# Designing a nanobody against a Bacillota flavodoxin

The target was a flavodoxin from Bacillota, one of a family of small flavin-binding electron carriers. The site comprised its C-terminal helix and tail, a neighboring strand and loop, and the edge of another helix. All structures and outcomes here were computed from models of the interface, not measured.

Target sequence: MKIAIRYYSKTGNTKKLADAISKVTGVPAETVDQPLTEPVDILFLGSSVYAAGVDDAVKRFVTALNKENVKKVVNFSTAALLSSTYNQIKKLLEPKQILLAEQEFHCRGSFKIMHKGRPSEEDLKAVQEFARSITGSTAG

Starting nanobody: QVQLQESGGGLVQPGGSLRLSCAASGSTSDIYATGWYRQPPGKQREWVATIYSSGYINYADSVKGRFAISRDNAKNTVYLQMNDLKPEDTAVYYCNANSLRGSSWGQGTQVTVSS

Computed backbone of the complex, before any changes:
Amino acid sequence: MKIAIRYYSKTGNTKKLADAISKVTGVPAETVDQPLTEPVDILFLGSSVYAAGVDDAVKRFVTALNKENVKKVVNFSTAALLSSTYNQIKKLLEPKQILLAEQEFHCRGSFKIMHKGRPSEEDLKAVQEFARSITGSTAG
Amino acid sequence: QVQLQESGGGLVQPGGSLRLSCAASGSTSDIYATGWYRQPPGKQREWVATIYSSGYINYADSVKGRFAISRDNAKNTVYLQMNDLKPEDTAVYYCNANSLRGSSWGQGTQVTVSS
Repeated sequence: MKIAIRYYSKTGNTKKLADAISKVTGVPAETVDQPLTEPVDILFLGSSVYAAGVDDAVKRFVTALNKENVKKVVNFSTAALLSSTYNQIKKLLEPKQILLAEQEFHCRGSFKIMHKGRPSEEDLKAVQEFARSITGSTAG
Repeated sequence: QVQLQESGGGLVQPGGSLRLSCAASGSTSDIYATGWYRQPPGKQREWVATIYSSGYINYADSVKGRFAISRDNAKNTVYLQMNDLKPEDTAVYYCNANSLRGSSWGQGTQVTVSS
């Protein structure tokens, strides 16, 4: 199984999630400005939304994806006001016919005075359990 | 090895409620995630909800606000409270437990929502 982790993180909140996934999977977490260098079975894609939609860097990265280099995208995100980036990522992937997993992870991220301390240690443990579930559940 | 036993399914009218139970036995201390899946008639099995050992919970969009997953660690049991049931919720509901040694599935419990 080939796994890649790509994220965008302006404030470092999504990077914390990406690093936690990296520890469980053994795969380096890299920013979305690093293209995929080989086809992958699972792409963990991380982004954030705090005031506006996902960053243009995420949009550019997704534009370069195709079904030949990614079999399945698994979304993770941090957010302040919205719940997650999932629906925005779904819209970007839809015209490319790339499979997006329904199971996704999101949590709060610290932004100004909102959600201080998030992602917390509990959030990091949760995203690691999520990543184990995604990578360990291929039998079924 | 983990064994799972679902219960609580049945026939209910639209708008009604049911609570499903998933009792786990065996090597339960290594379980890090327990989830509910369902297979509607003639359709593929689809994910419904997951509760992680950390307490994190996630739901499929189609059930958010209507279903609530919870856990009783003393009984090694995970529950799915299903409220405001609709005909499209009709399915066999399966419990799935993931541990570091692998995953286990229950045999399923039928939920039928019909007027």

Numbering runs sequentially along each chain, not by an antibody scheme. Each design was built on the baseline, meaning the best sequence so far. The starting nanobody had no reliably predicted binding mode.

## Binder position 52 and its companions

Carrying Tyr52Leu + Leu100Tyr, the modelled complex appeared less stable than the baseline. CDR2 lost an aromatic ring and CDR3 gained one, but neither sequence docked convincingly, so contacts offered no explanation.

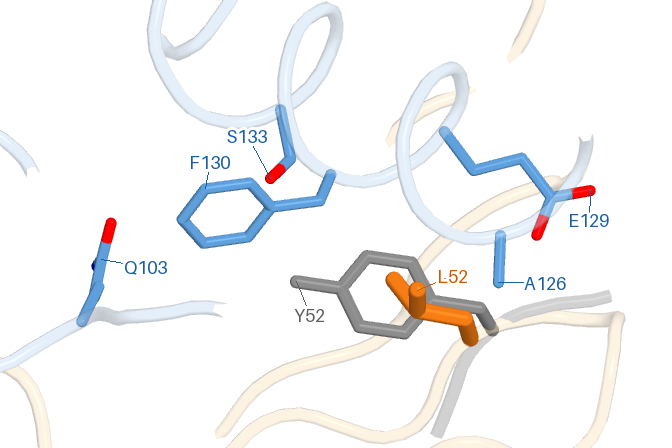
Tyr52Leu near target Glu129, Phe130 and Ser133, with the old side chain gray, the new one orange and the target blue. Here and below, any dashes link polar atoms that lie close in one sampled model; some don't hold up in repeat predictions, and the text doesn't count them.

Introducing Tyr52Lys + Tyr56Leu lowered the predicted affinity. Two CDR2 rings gave way to a positive charge and an aliphatic group, and the placement stayed uncertain.

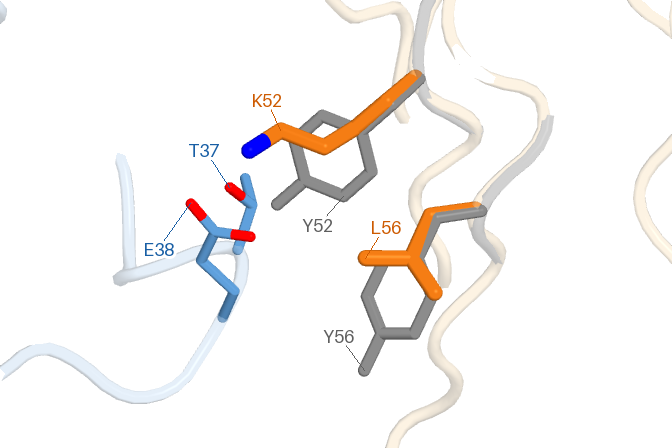
Tyr52Lys + Tyr56Leu near target Thr37 and Glu38, with the old binder overlaid on the new pose.

Tyr52Glu amounted to a predicted setback. A negative charge here also produced no dependable pose, and the starting sequence remained the baseline.

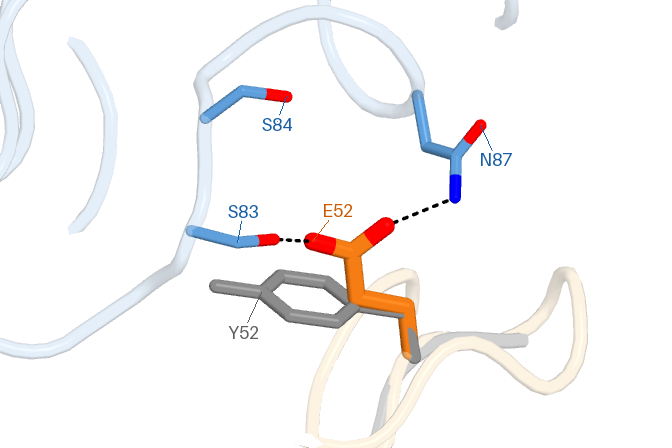
Tyr52Glu near target Ser83, Ser84 and Asn87, with the old binder overlaid on the new pose.

## The binder loops and the C-terminal helix

For the Tyr32Phe + Ser54Ala variant, predicted affinity improved greatly. A well-defined pose emerged, with CDR1's Phe32 resting against target Glu129, Arg132 and Ser133. In CDR2, Ala54 lay against target Lys125 and Ala126, and its backbone hydrogen-bonded to Glu129.

Each mutation removed a hydroxyl, which may have eased packing against the helix, since even charged residues offer nonpolar stems. This design could not divide the credit, and both were carried forward.

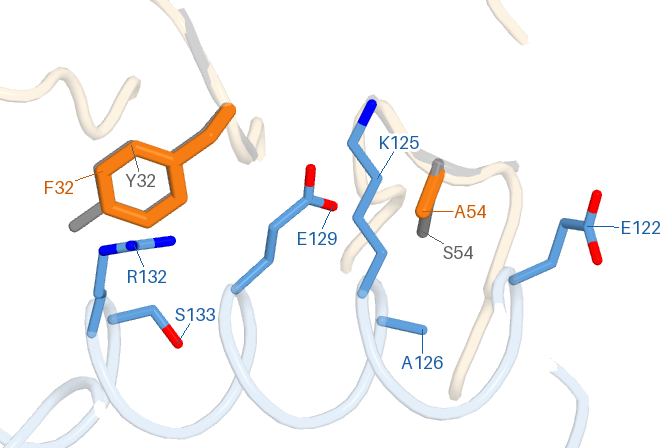
Ser54Ala + Tyr32Phe beside target Lys125, Ala126, Glu129, Arg132 and Ser133.

With Phe32Ser, the modelled complex looked far less stable than the baseline. The ring had covered target Glu129, Arg132 and Ser133, and without it the pose became unreliable. Serine was probably too small and polar for that surface.

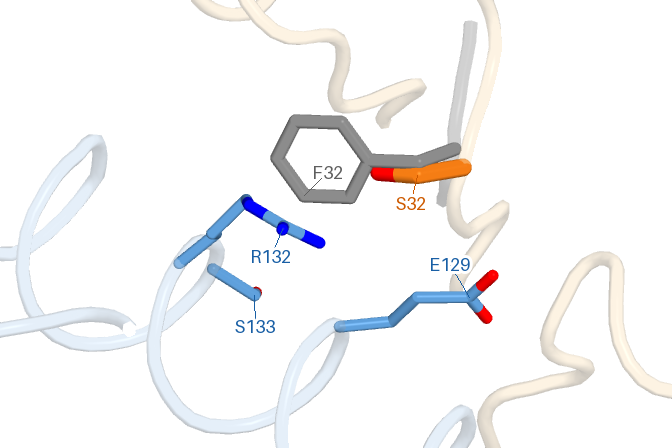
Phe32Ser beside target Glu129, Arg132 and Ser133.

Introducing Asn98Arg + Leu100Phe into CDR3 raised the predicted affinity. Asn98 had only grazed target Ser133, whereas the longer Arg98 packed against it and hydrogen-bonded to its backbone. Leu100 had brushed target Arg132 and Thr138, while Phe100 made no consistent contact. Binder Tyr52 also gained packing on Ser133.

Arginine suits the exposed carbonyls at a helix end, so it was the likelier contributor, though it was not tested alone. Both mutations joined the baseline.

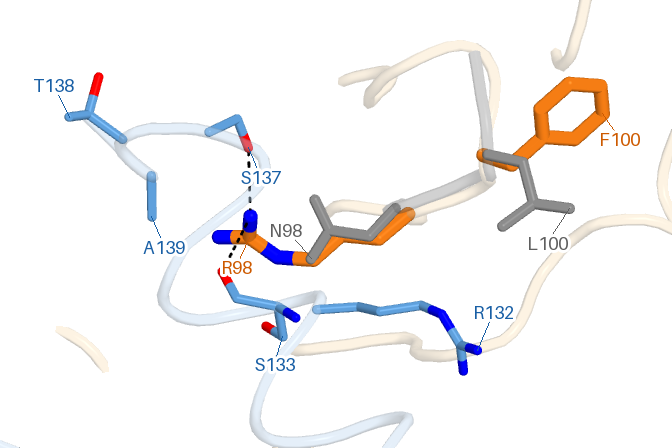
Asn98Arg + Leu100Phe near target Arg132, Ser133 and Thr138.

The prediction for Tyr52Arg + Ala54Thr was a major setback. Tyr52 had lain across target Glu129, Phe130 and Ser133, with Ala54 close against Lys125 and Ala126. The variant had no trustworthy pose. Charge beside Phe130 or a branched side chain crowding the helix could each have been responsible.

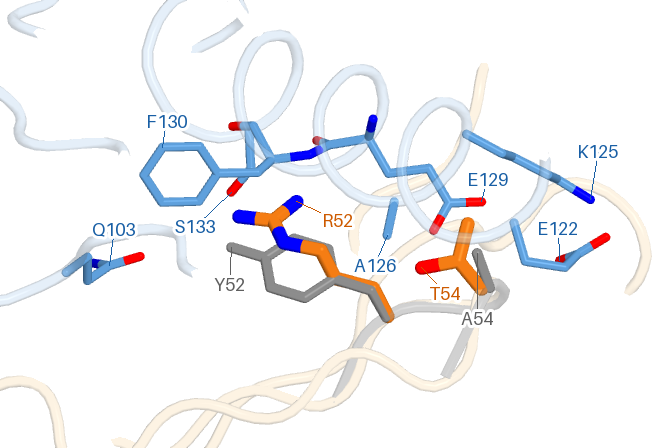
Tyr52Arg + Ala54Thr near target Lys125, Ala126, Glu129 and Phe130, with the variant overlaid on the earlier pose.

## The strand edge and the helix face

For the Tyr56Gln + Arg98Lys variant, predicted affinity declined sharply. In CDR2, Tyr56 had packed on target Phe105 and hydrogen-bonded to the backbone of Glu104 and His106, while Arg98 held Ser133. No convincing pose remained. Glutamine lacks the ring and lysine the multiple donors of a guanidinium group, so either anchor may have failed.

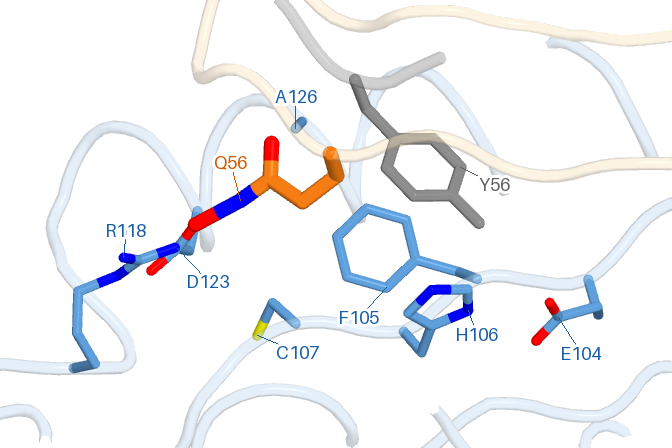
Tyr56Gln beside target Glu104, Phe105 and His106.

Carrying Phe32Tyr + Ala54Ser, the modelled complex appeared much less stable than the baseline. With both original hydroxyls restored, the binder shifted. Tyr32 kept target Glu129 and Arg132 but lost Ser133. Ser54 kept Ala126 and the backbone bond to Glu129, and added another bond to Glu129, but lost Lys125. Binder Arg98 also lost its bond to the Ser133 backbone. The extra hydrogen bond apparently could not repay those losses.

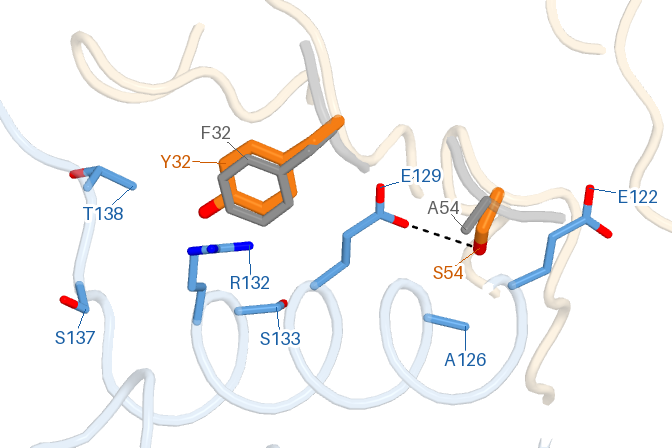
Phe32Tyr + Ala54Ser beside target Ala126, Glu129, Arg132 and Ser133.

Introducing Phe32Tyr alone lowered the predicted affinity steeply. Packing on target Glu129, Arg132 and Ser133 gave way to an uncertain placement, suggesting that one hydroxyl was enough to upset the fit. The contacts did not explain why the double reversion had kept a defined pose.

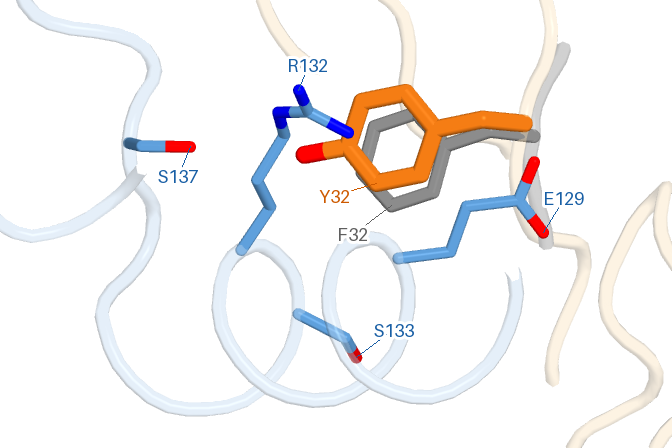
Phe32Tyr beside target Glu129, Arg132 and Ser133.

Phe32His + Tyr56Asp came out as a large predicted setback. Phe32's packing on the helix and Tyr56's hold on the strand were both altered, and no reliable pose survived. Histidine is a smaller, more polar ring, and aspartate may have sat poorly near target Glu104, but the effects could not be separated.

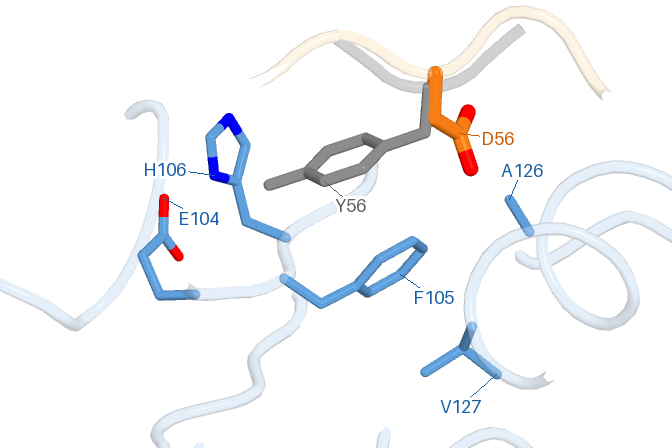
Tyr56Asp near target Glu104, Phe105 and His106, with the variant overlaid on the earlier pose.

For the Tyr52Phe variant, predicted affinity improved. Phe52 packed on the same target residues as Tyr52, namely Glu129, Phe130 and Ser133, and the binder's framework Asp61 gained contact with target Glu102. Keeping the ring while dropping its hydroxyl plausibly made burial beside Phe130 cheaper. This became the baseline.

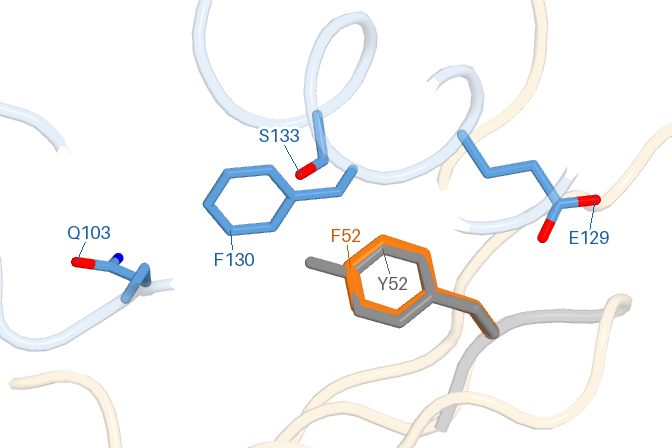
Tyr52Phe beside target Glu129, Phe130 and Ser133.

## CDR2 along the strand, CDR3 at the tail

With Ala54Asn + Tyr56His, the modelled complex seemed far less stable than the baseline. Ala54 had fitted against target Lys125 and Ala126, and Tyr56 by now both packed and hydrogen-bonded along Glu104 to His106. The variant could not be placed reliably. Asparagine may have been too bulky, or histidine too short to replace tyrosine.

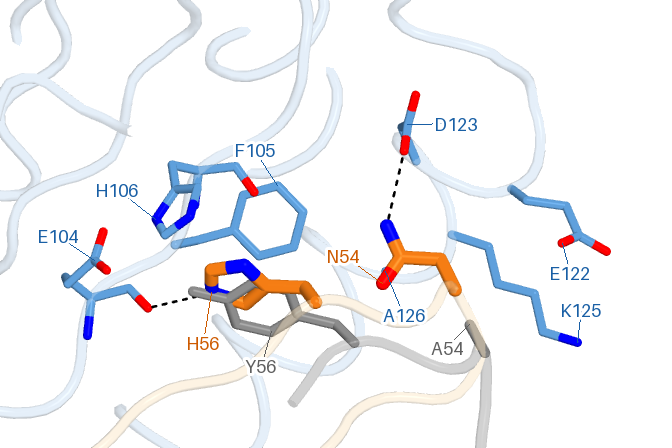
Tyr56His + Ala54Asn near target Glu104, Phe105, His106, Lys125 and Ala126.

Introducing Asn58Tyr cut the predicted affinity severely. Asn58, in CDR2, had hydrogen-bonded to the backbone of target Glu104, and the defined pose vanished with it. A compact amide pairs well with exposed backbone, which a large ring probably could not do in the same space.

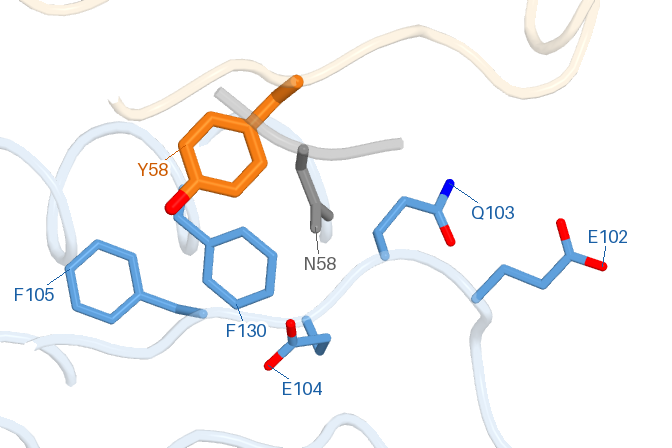
Asn58Tyr beside target Gln103, Glu104 and Phe105.

Asn58Lys + Ser103Tyr was a major predicted setback. Asn58 had bonded to the target's Glu104 backbone and CDR3's Ser103 to the Thr138 backbone, and the variant had no dependable pose. Nearby glutamates did not rescue lysine, consistent with position 58 needing shape more than charge, although Tyr103 may have shared the blame.

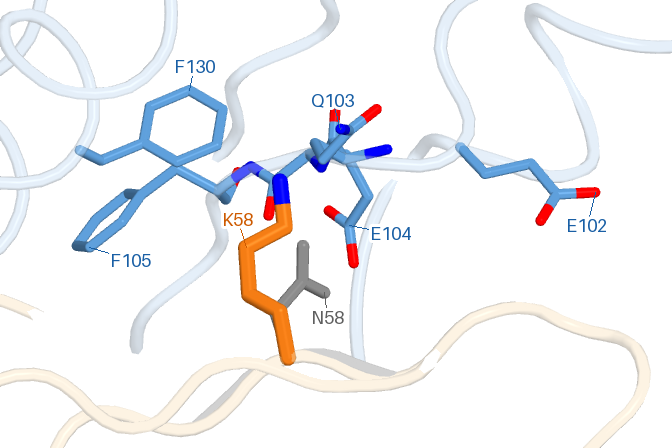
Asn58Lys near target Glu102, Gln103 and Glu104, with the variant overlaid on the earlier pose.

## What this surface wants

The best design carried Tyr32Phe + Tyr52Phe + Ser54Ala + Asn98Arg + Leu100Phe. It was predicted to bind far better than the start, through a confidently modelled interface.

Final nanobody: QVQLQESGGGLVQPGGSLRLSCAASGSTSDIFATGWYRQPPGKQREWVATIFSAGYINYADSVKGRFAISRDNAKNTVYLQMNDLKPEDTAVYYCNARSFRGSSWGQGTQVTVSS

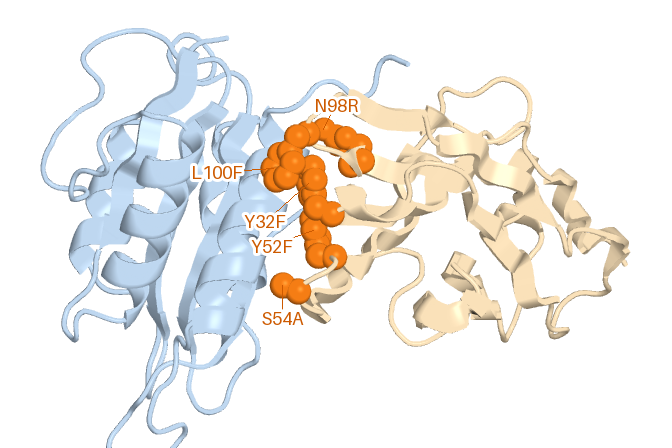
The final complex, with the target pale blue, the binder pale orange and side chains that differ from the start as orange spheres.

Against the target helix, the predictions favored phenylalanine at binder positions 32 and 52, each supported by single mutations. They also favored small Ala54 and long, hydrogen-bonding Arg98, which reached the backbone of target Ser133 and Gly136, though both were only tested alongside other changes. Phe100 had no evident role.

Along the target strand, they favored keeping Tyr56 for its ring and hydrogen bonds and Asn58 for its compact amide. Binder Ser53 bonded to target Glu129, and Ser103 and Trp105 to the Thr138 backbone. In the framework, Trp47 packed on target Glu102 and Gln103, while Asp61 bonded to Tyr86 and formed a salt bridge with Lys90, despite the like charge of nearby Glu102.

The models argued against hydroxyls at 32 and 52, charge at 52, anything larger than alanine at 54, and replacing Tyr56 or Asn58, with the verdicts on charge, 54 and 56 less certain. Overall they favored nonpolar packing on this charged helix, with hydrogen bonds to exposed backbone around it.